# A helical minibinder for a gamma-glutamylcyclotransferase

Target, the gamma-glutamylcyclotransferase of Mucilaginibacter: MEITNRFLFVYGTLLQPGNEFADYLNKHCKFINKGKVNGRLYDIGEYPGAVINNAEALFIHGGIFMMDEPEVILNIIDDYEGIGEAYDHPQEYTRELVNILTVNGAENCWMYLYNLPVSTYRQIISGDYMLYLNNAAK

Starting binder, 77 residues: NPNLTPEEKRRRLSLLRRSHTMLEIGLIMSAEAIRESRNAGGALGDGEKRRRIAALEEKMERLVADYRARVAEILAQ

Modelled complex:
């Protein structure tokens, strides 16, 4: 039985200060640990997309946060990402529970996964979107 | 001069949705701050709170209407 899990793995711009989602997340979420998962990260155009693959040698890097009100927070993020019956299909993102690796072991976390073809997008080899943005800004 | 590709429409709609959601959250947080205010300089009474909340609700209605219009414009391309 899947009960509302409190952990959220964030690999994209939601970590970036200076937007209202970051302000909201800082108020309602507690940073727990860095994490990673096997997969590839892509530049979709102004935001990233993650495709996980247990056989992949590369990692997607991010942070694990504990949500104080997971049902509320996930509904808001779902709307932000265009997930729900009101949005056209196929949806750009899906939300899944994913096993995330940390220095203290593994943790099951909610993660937003890219759900459309990626063949035309630039791969971010480092798997670290914040590093990628810092390099592009220079 | 062709129309937007489906991929371009999807990207524009995604960015618009994210921007709209951020604006909505801003209005919601503003309304919460007004409701929680007991004493904005000692002068903010229930009548003034109601007027300010009503103004924010009117802004929300315009924000939703503008969002819907912009979505329709993108889909028409």
């Amino acid at each position: 039985m899947e009960i509302t899990n409190r952990f959220l793995f964030v690999y994209g711009t939601l970590l970036q200060p200076g937007n209202e989602f970051a302000d909201y997340l800082n108020k309602h979420c507690k940073f727990i640990n860095k994490g990673k998962v096997n997969g590839r990260l892509y530049d979709i155009g102004e935001y990233p997309g993650a495709v996980i693959n247990n056989a992949e040698a590369l990692f997607i890097h991010g942070g694990i946060f504990m949500m104080d009100e997971p049902e509320v927070i996930l509904n808001i993020i779902d709307d932000y990402e265009g997930i729900g019956e009101a949005y056209d299909h196929p949806q750009e993102y899906t939300r899944e529970l994913v096993n995330i690796l940390t220095v203290n072991g593994a943790e099951n976390c909610w993660m937003y996964l890219y759900n459309l073809p990626v063949s035309t997008y630039r791969q971010i080899i480092s798997g670290d979107y914040m590093l990628y943005l810092n390099n592009a800004a220079k | 001069n062709p129309n937007l590709t489906p991929e371009e429409k999807r990207r524009r709609l995604s960015l618009l949705r994210r921007s709209h959601t951020m604006l909505e959250i801003g209005l919601i947080m503003s309304a919460e701050a007004i409701r929680e205010s007991r004493n904005a300089g000692g002068a903010l009474g229930d009548g003034e709170k109601r007027r300010r909340i009503a103004a924010l609700e009117e802004k929300m209605e315009r924000l939703v209407a503008d969002y819907r219009a912009r979505v329709a414009e993108i889909l028409a391309q």

The binder lays its first helix across a target surface that mixes aromatic residues (F21, Y47, Y80, Y87) with acidic ones (E20, E46, E81, E92). All structures and binding outcomes discussed here are computed, and none is measured. Each candidate derives from the best design so far, called the template, and its changes are retained only if it improves on that template.

## The central turns of the first helix

The first candidate combines R10→G, T21→N and M22→I. In the template, R10 lies against target L116, T21 against target F21 and Y80, and M22 against target N19 and Y80. This binder is predicted to be weaker than the template. It cannot be placed reliably on the target, perhaps because glycine and asparagine both suit helices poorly.

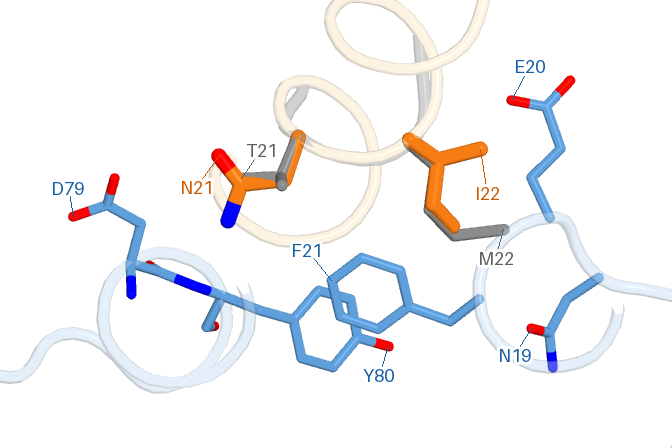
Binder M22→I and T21→N on the template's pose, with old side chains gray, new ones orange, and target N19, F21 and Y80 blue. Dashes in these pictures mark polar contacts in a single prediction; the text goes by what most predictions agree on, which may be fewer bonds.

Next come L15→Y, R17→H and R18→N. Binder L15 touches target E46 and Y47, R17 hydrogen-bonds to the target backbone at Y80 and E81, and R18 forms a salt bridge with target E81. In this variant, modelled recognition of the target is poorer. Its pose is uncertain, and losing two positive charges beside an acidic surface is a plausible cause.

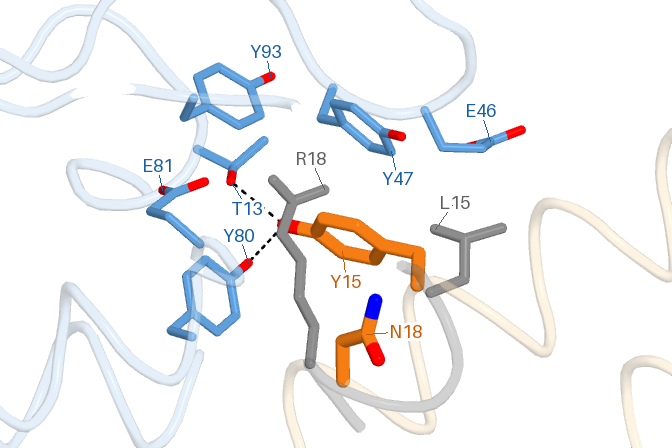
Binder L15→Y and R18→N beside target E46, Y47, Y80 and E81.

R11→H and T21→V alter, respectively, a hydrogen bond donor to the backbone of target I44 and a residue resting on target F21 and Y80. Introducing both improves predicted binding, and this candidate becomes the template. H11 makes no lasting contact, while V21 sits against target D79 and Y80. Valine replaces threonine's hydroxyl with a methyl group, which may better suit the aromatic surface, although neither change is tested alone.

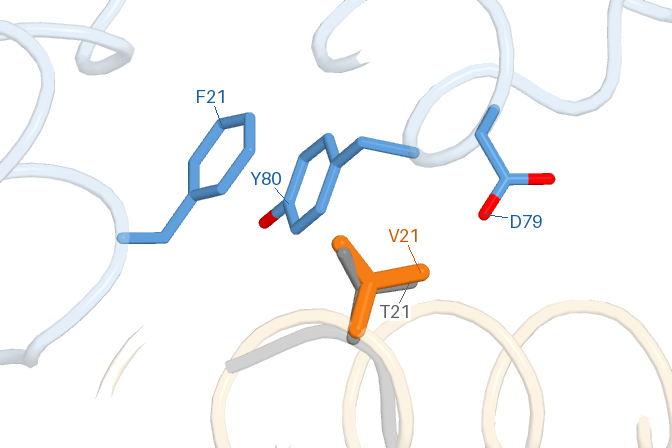
Binder T21→V beside target F21, D79 and Y80.

R17→Y and R18→I replace the arginine now bonded to the target backbone at D79 and Y80 and the one paired with target E81. Together they seem to hurt predicted binding severely. No dependable pose emerges, probably because neither replacement offers arginine's charge or its several hydrogen bond donors.

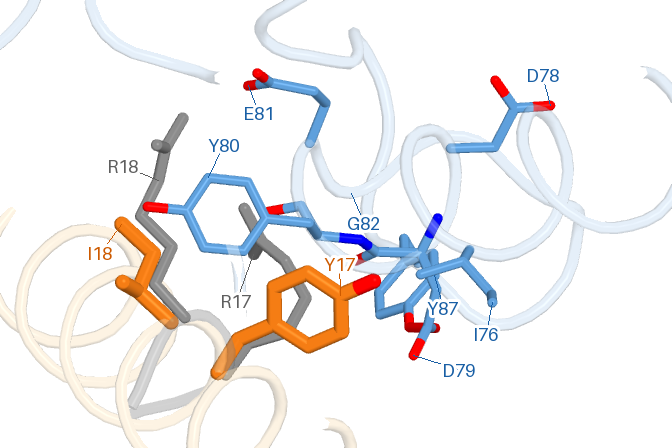
Binder R17→Y and R18→I on the template's pose, with target D79, Y80 and E81.

The following mutant carries V21→A, M22→K and I25→L. Template V21 meets target D79 and Y80, M22 meets target N19 and F21, and I25 meets target F21, Y24 and I76. Computed binding is greatly diminished. The arrangement is unresolved, but the changes may jointly disrupt one continuous nonpolar patch.

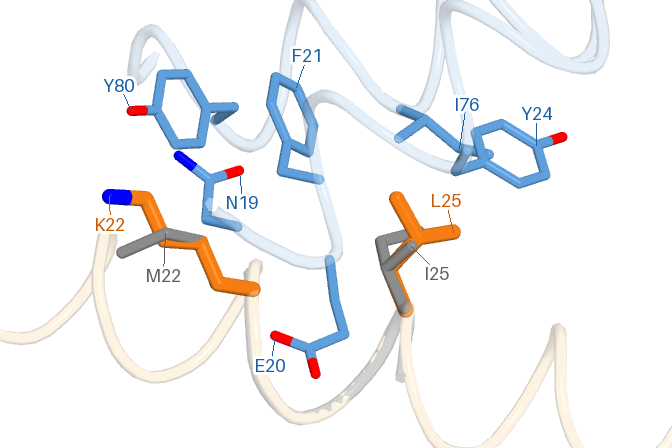
Binder I25→L and M22→K on the template's pose, with target N19, F21 and Y24.

V21→A and I25→L alter that same patch again, now alongside H11→R, a reversion at a position without steady contact. The resulting binder is predicted to be weaker than the template. Its placement is unreliable, and restoring the arginine apparently cannot make up for the other changes.

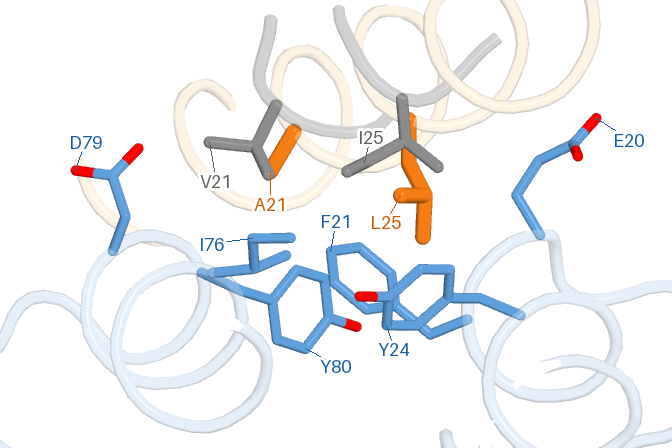
Binder I25→L and V21→A beside target F21, Y24, D79 and Y80.

V21→A alone shortens the side chain facing target D79 and Y80. In this variant, predicted recognition is far poorer. No clear pose is found, and alanine is probably too small to fill the space. Why the predicted loss is milder in the preceding triple change is unclear.

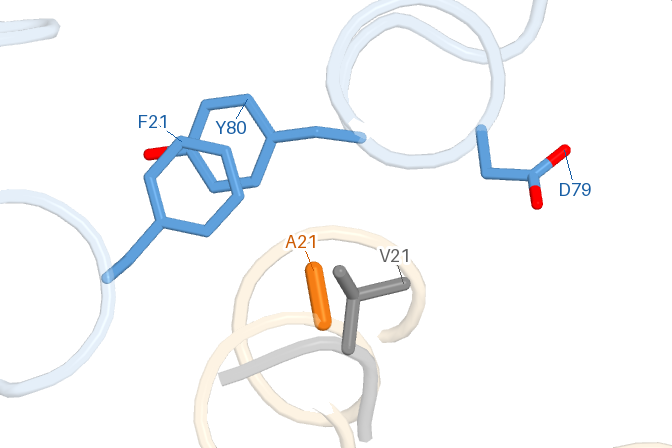
Binder V21→A beside target F21, D79 and Y80.

## The helix centre and its acidic end

R17→V and E36→G remove the arginine that reaches the target backbone at D79 and Y80 and a glutamate paired with target K27. Introducing them brings a steep decline in modelled binding. The new contacts cannot be assigned, and either lost polar interaction could be responsible.

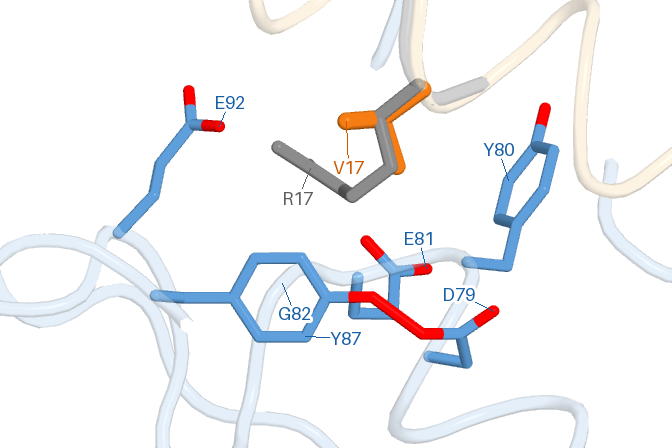
Binder R17→V on the template's pose, with target D79, Y80, G82 and Y87.

In the candidate with L13→F and E32→F, the original leucine has no steady partner, whereas the glutamate pairs with target K27 and hydrogen-bonds to target H28. The changes appear to hurt predicted binding badly. No trustworthy pose results; phenylalanine's inability to make either polar bond is one possible reason.

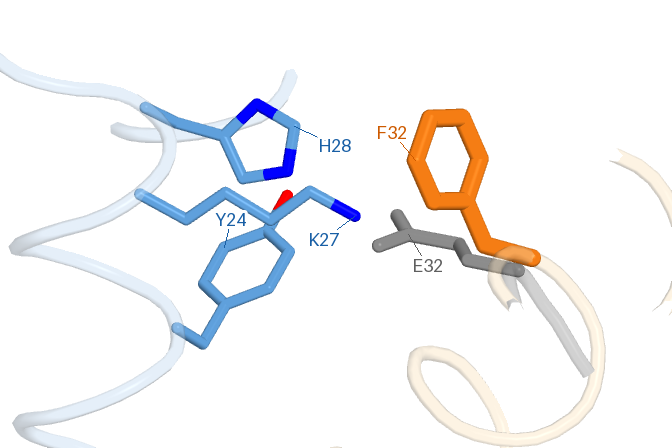
Binder E32→F on the template's pose, with target Y24, K27 and H28.

Another mutant combines S14→P, R17→I and E32→L. Template S14 only grazes target Y47 and E92, while R17 and E32 make the polar contacts just described. Expected binding is sharply diminished. The pose is undetermined, and proline may distort the helix, adding to the loss of both charged residues.

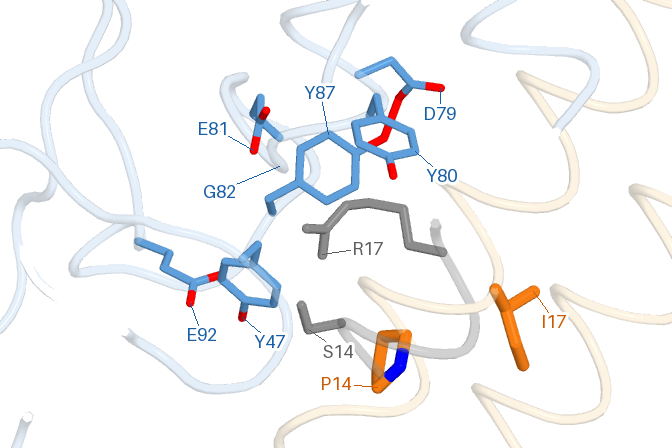
Binder R17→I and S14→P on the template's pose, with target Y47, Y80 and E92.

## The nonpolar patch and the chain ends

V21→E puts a carboxylate where valine rests on target D79 and Y80. This binder is computed to be weaker than the template. It has no well-defined placement, plausibly because glutamate is costly to bury and is repelled by target D79.

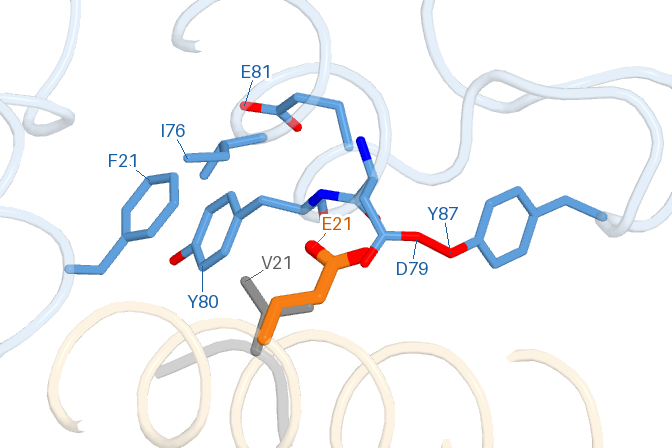
Binder V21→E on the template's pose, with target F21, D79 and Y80.

E7→L, I25→V and Q77→R arrive together. Of the original residues only I25 holds steady contacts, with target F21, Y24 and I76. In this variant, predicted recognition is far better, and it becomes the template. V25 now meets target E20, F21 and Y24, L7 brushes target Y121, and R77 has no stable partner. Binder S14, M22 and M29 gain packing against target Y47, E20 and K27, respectively. The smaller valine may let the helix settle closer, but the three contributions cannot be separated.

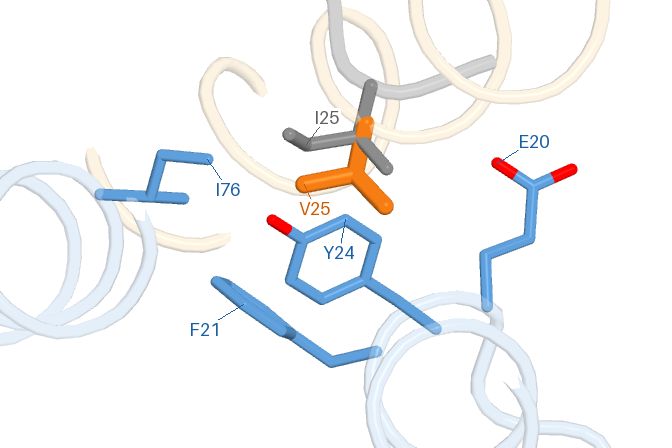
Binder I25→V beside target E20, F21, Y24 and I76.

V25→Y enlarges the residue lodged against target E20, F21 and Y24. Introducing it produces a large decline in predicted binding. No credible pose remains, which suggests that there is too little room for a ring.

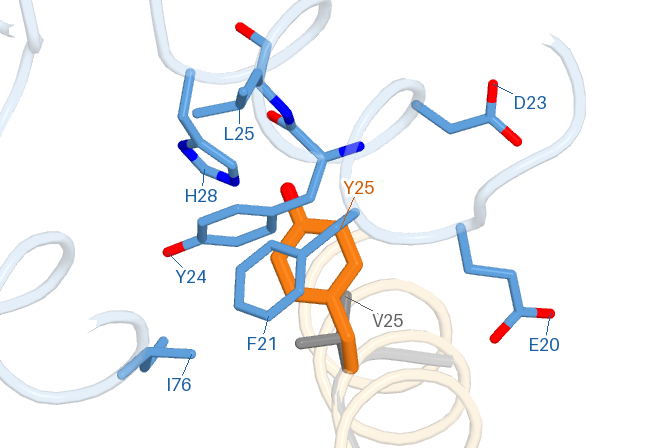
Binder V25→Y on the template's pose, with target E20, F21 and Y24.

V21→I adds one carbon to a side chain touching target F21, D79 and Y80. The change seems to hurt modelled binding. I21 retains target D79 and Y80 but loses target F21. Binder M22 trades target E20 for F21, and binder M29 loses target D23 and K27, as though the extra bulk displaces the helix.

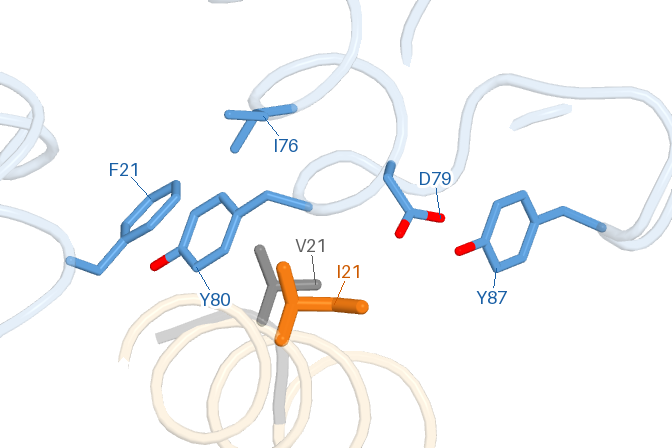
Binder V21→I beside target F21, D79 and Y80.

## The turns facing the target's loops

L15→W replaces a leucine lying against target E46 and Y47. The mutant's computed binding is diminished. W15 merely skims target E46, and although binder R17 gains packing against target D79, R10 loses target L116 and H11 loses target G45. The large indole may push this end of the helix away.

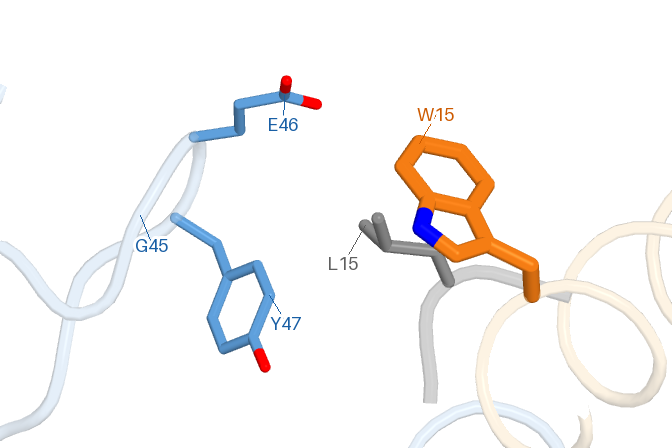
Binder L15→W beside target G45, E46 and Y47.

R17→W exchanges an arginine that bonds to the target backbone at D79 and Y80, leans on target G82 and Y87, and now pairs with target E92. This binder is predicted to be much weaker than the template. Its position cannot be established, and bulk presumably does not substitute for that polar network.

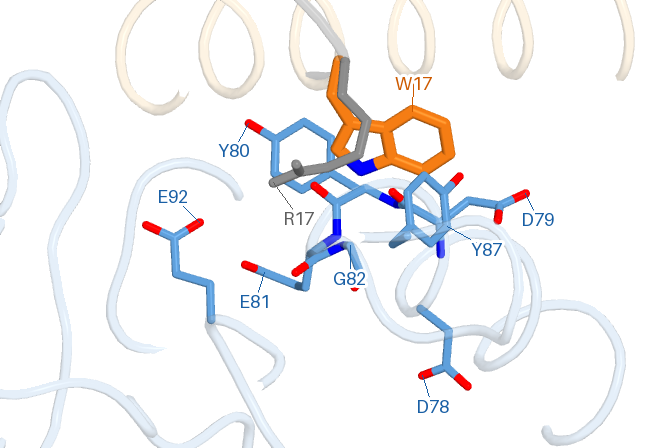
Binder R17→W on the template's pose, with target D79, Y80, Y87 and E92.

L13→R places a charge where leucine has no consistent target contact. In this variant, predicted recognition is better, and the change is kept. R13 forms a salt bridge with target D88, which binder R10 also comes to touch. Binder M22 gains target F21 and K59 pairs with target E20, while L15 and E32 lose packing against target E46 and H28, respectively. The benefit probably comes from engaging a previously unused acidic residue at the rim.

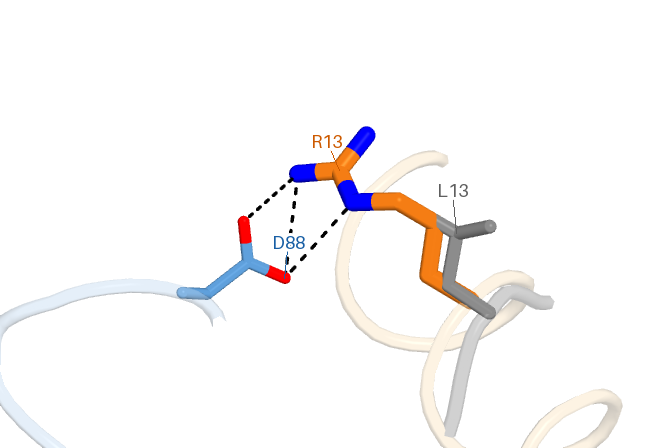
Binder L13→R beside target D88.

## The interface as a whole

This last candidate is the best overall and is predicted to bind far better than the starting design. It carries E7→L, R11→H, L13→R, T21→V, I25→V and Q77→R.

Final binder: NPNLTPLEKRHRRSLLRRSHVMLEVGLIMSAEAIRESRNAGGALGDGEKRRRIAALEEKMERLVADYRARVAEILAR

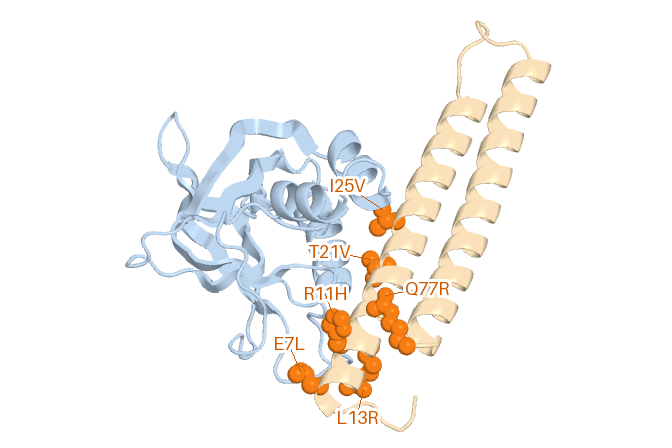
The final complex, with the target pale blue, the binder pale orange, and side chains that differ from the start as orange spheres.

The predictions favor a helix with a compact nonpolar patch bordered by complementary charges. Binder V21, M22 and V25 together cover target F21, Y24 and Y80. At binder position 21, valine outperforms alanine, isoleucine and glutamate. At position 25 it outperforms tyrosine, though its advantage over isoleucine is not isolated.

Around this patch, the predictions favor positive residues facing the target's acids. Binder R17 engages the target backbone and E92, while R13 and R18 pair with target D88 and E81. Binder R10, H11, S14 and L15 contact the neighbouring target loops, and K59, R70 and R77 add salt bridges to target E20 or E46. The polarity reverses at target K27, which takes binder E32 and E36. Among these charged positions, only 13 and 17 are tested singly.

The changes to avoid, on these predictions, are replacing R17, placing tryptophan at binder position 15 or tyrosine at 25, and altering the size or charge of V21. Combined changes also argue, less directly, against removing R18, E32 or E36 and against putting glycine or proline in the binding helix.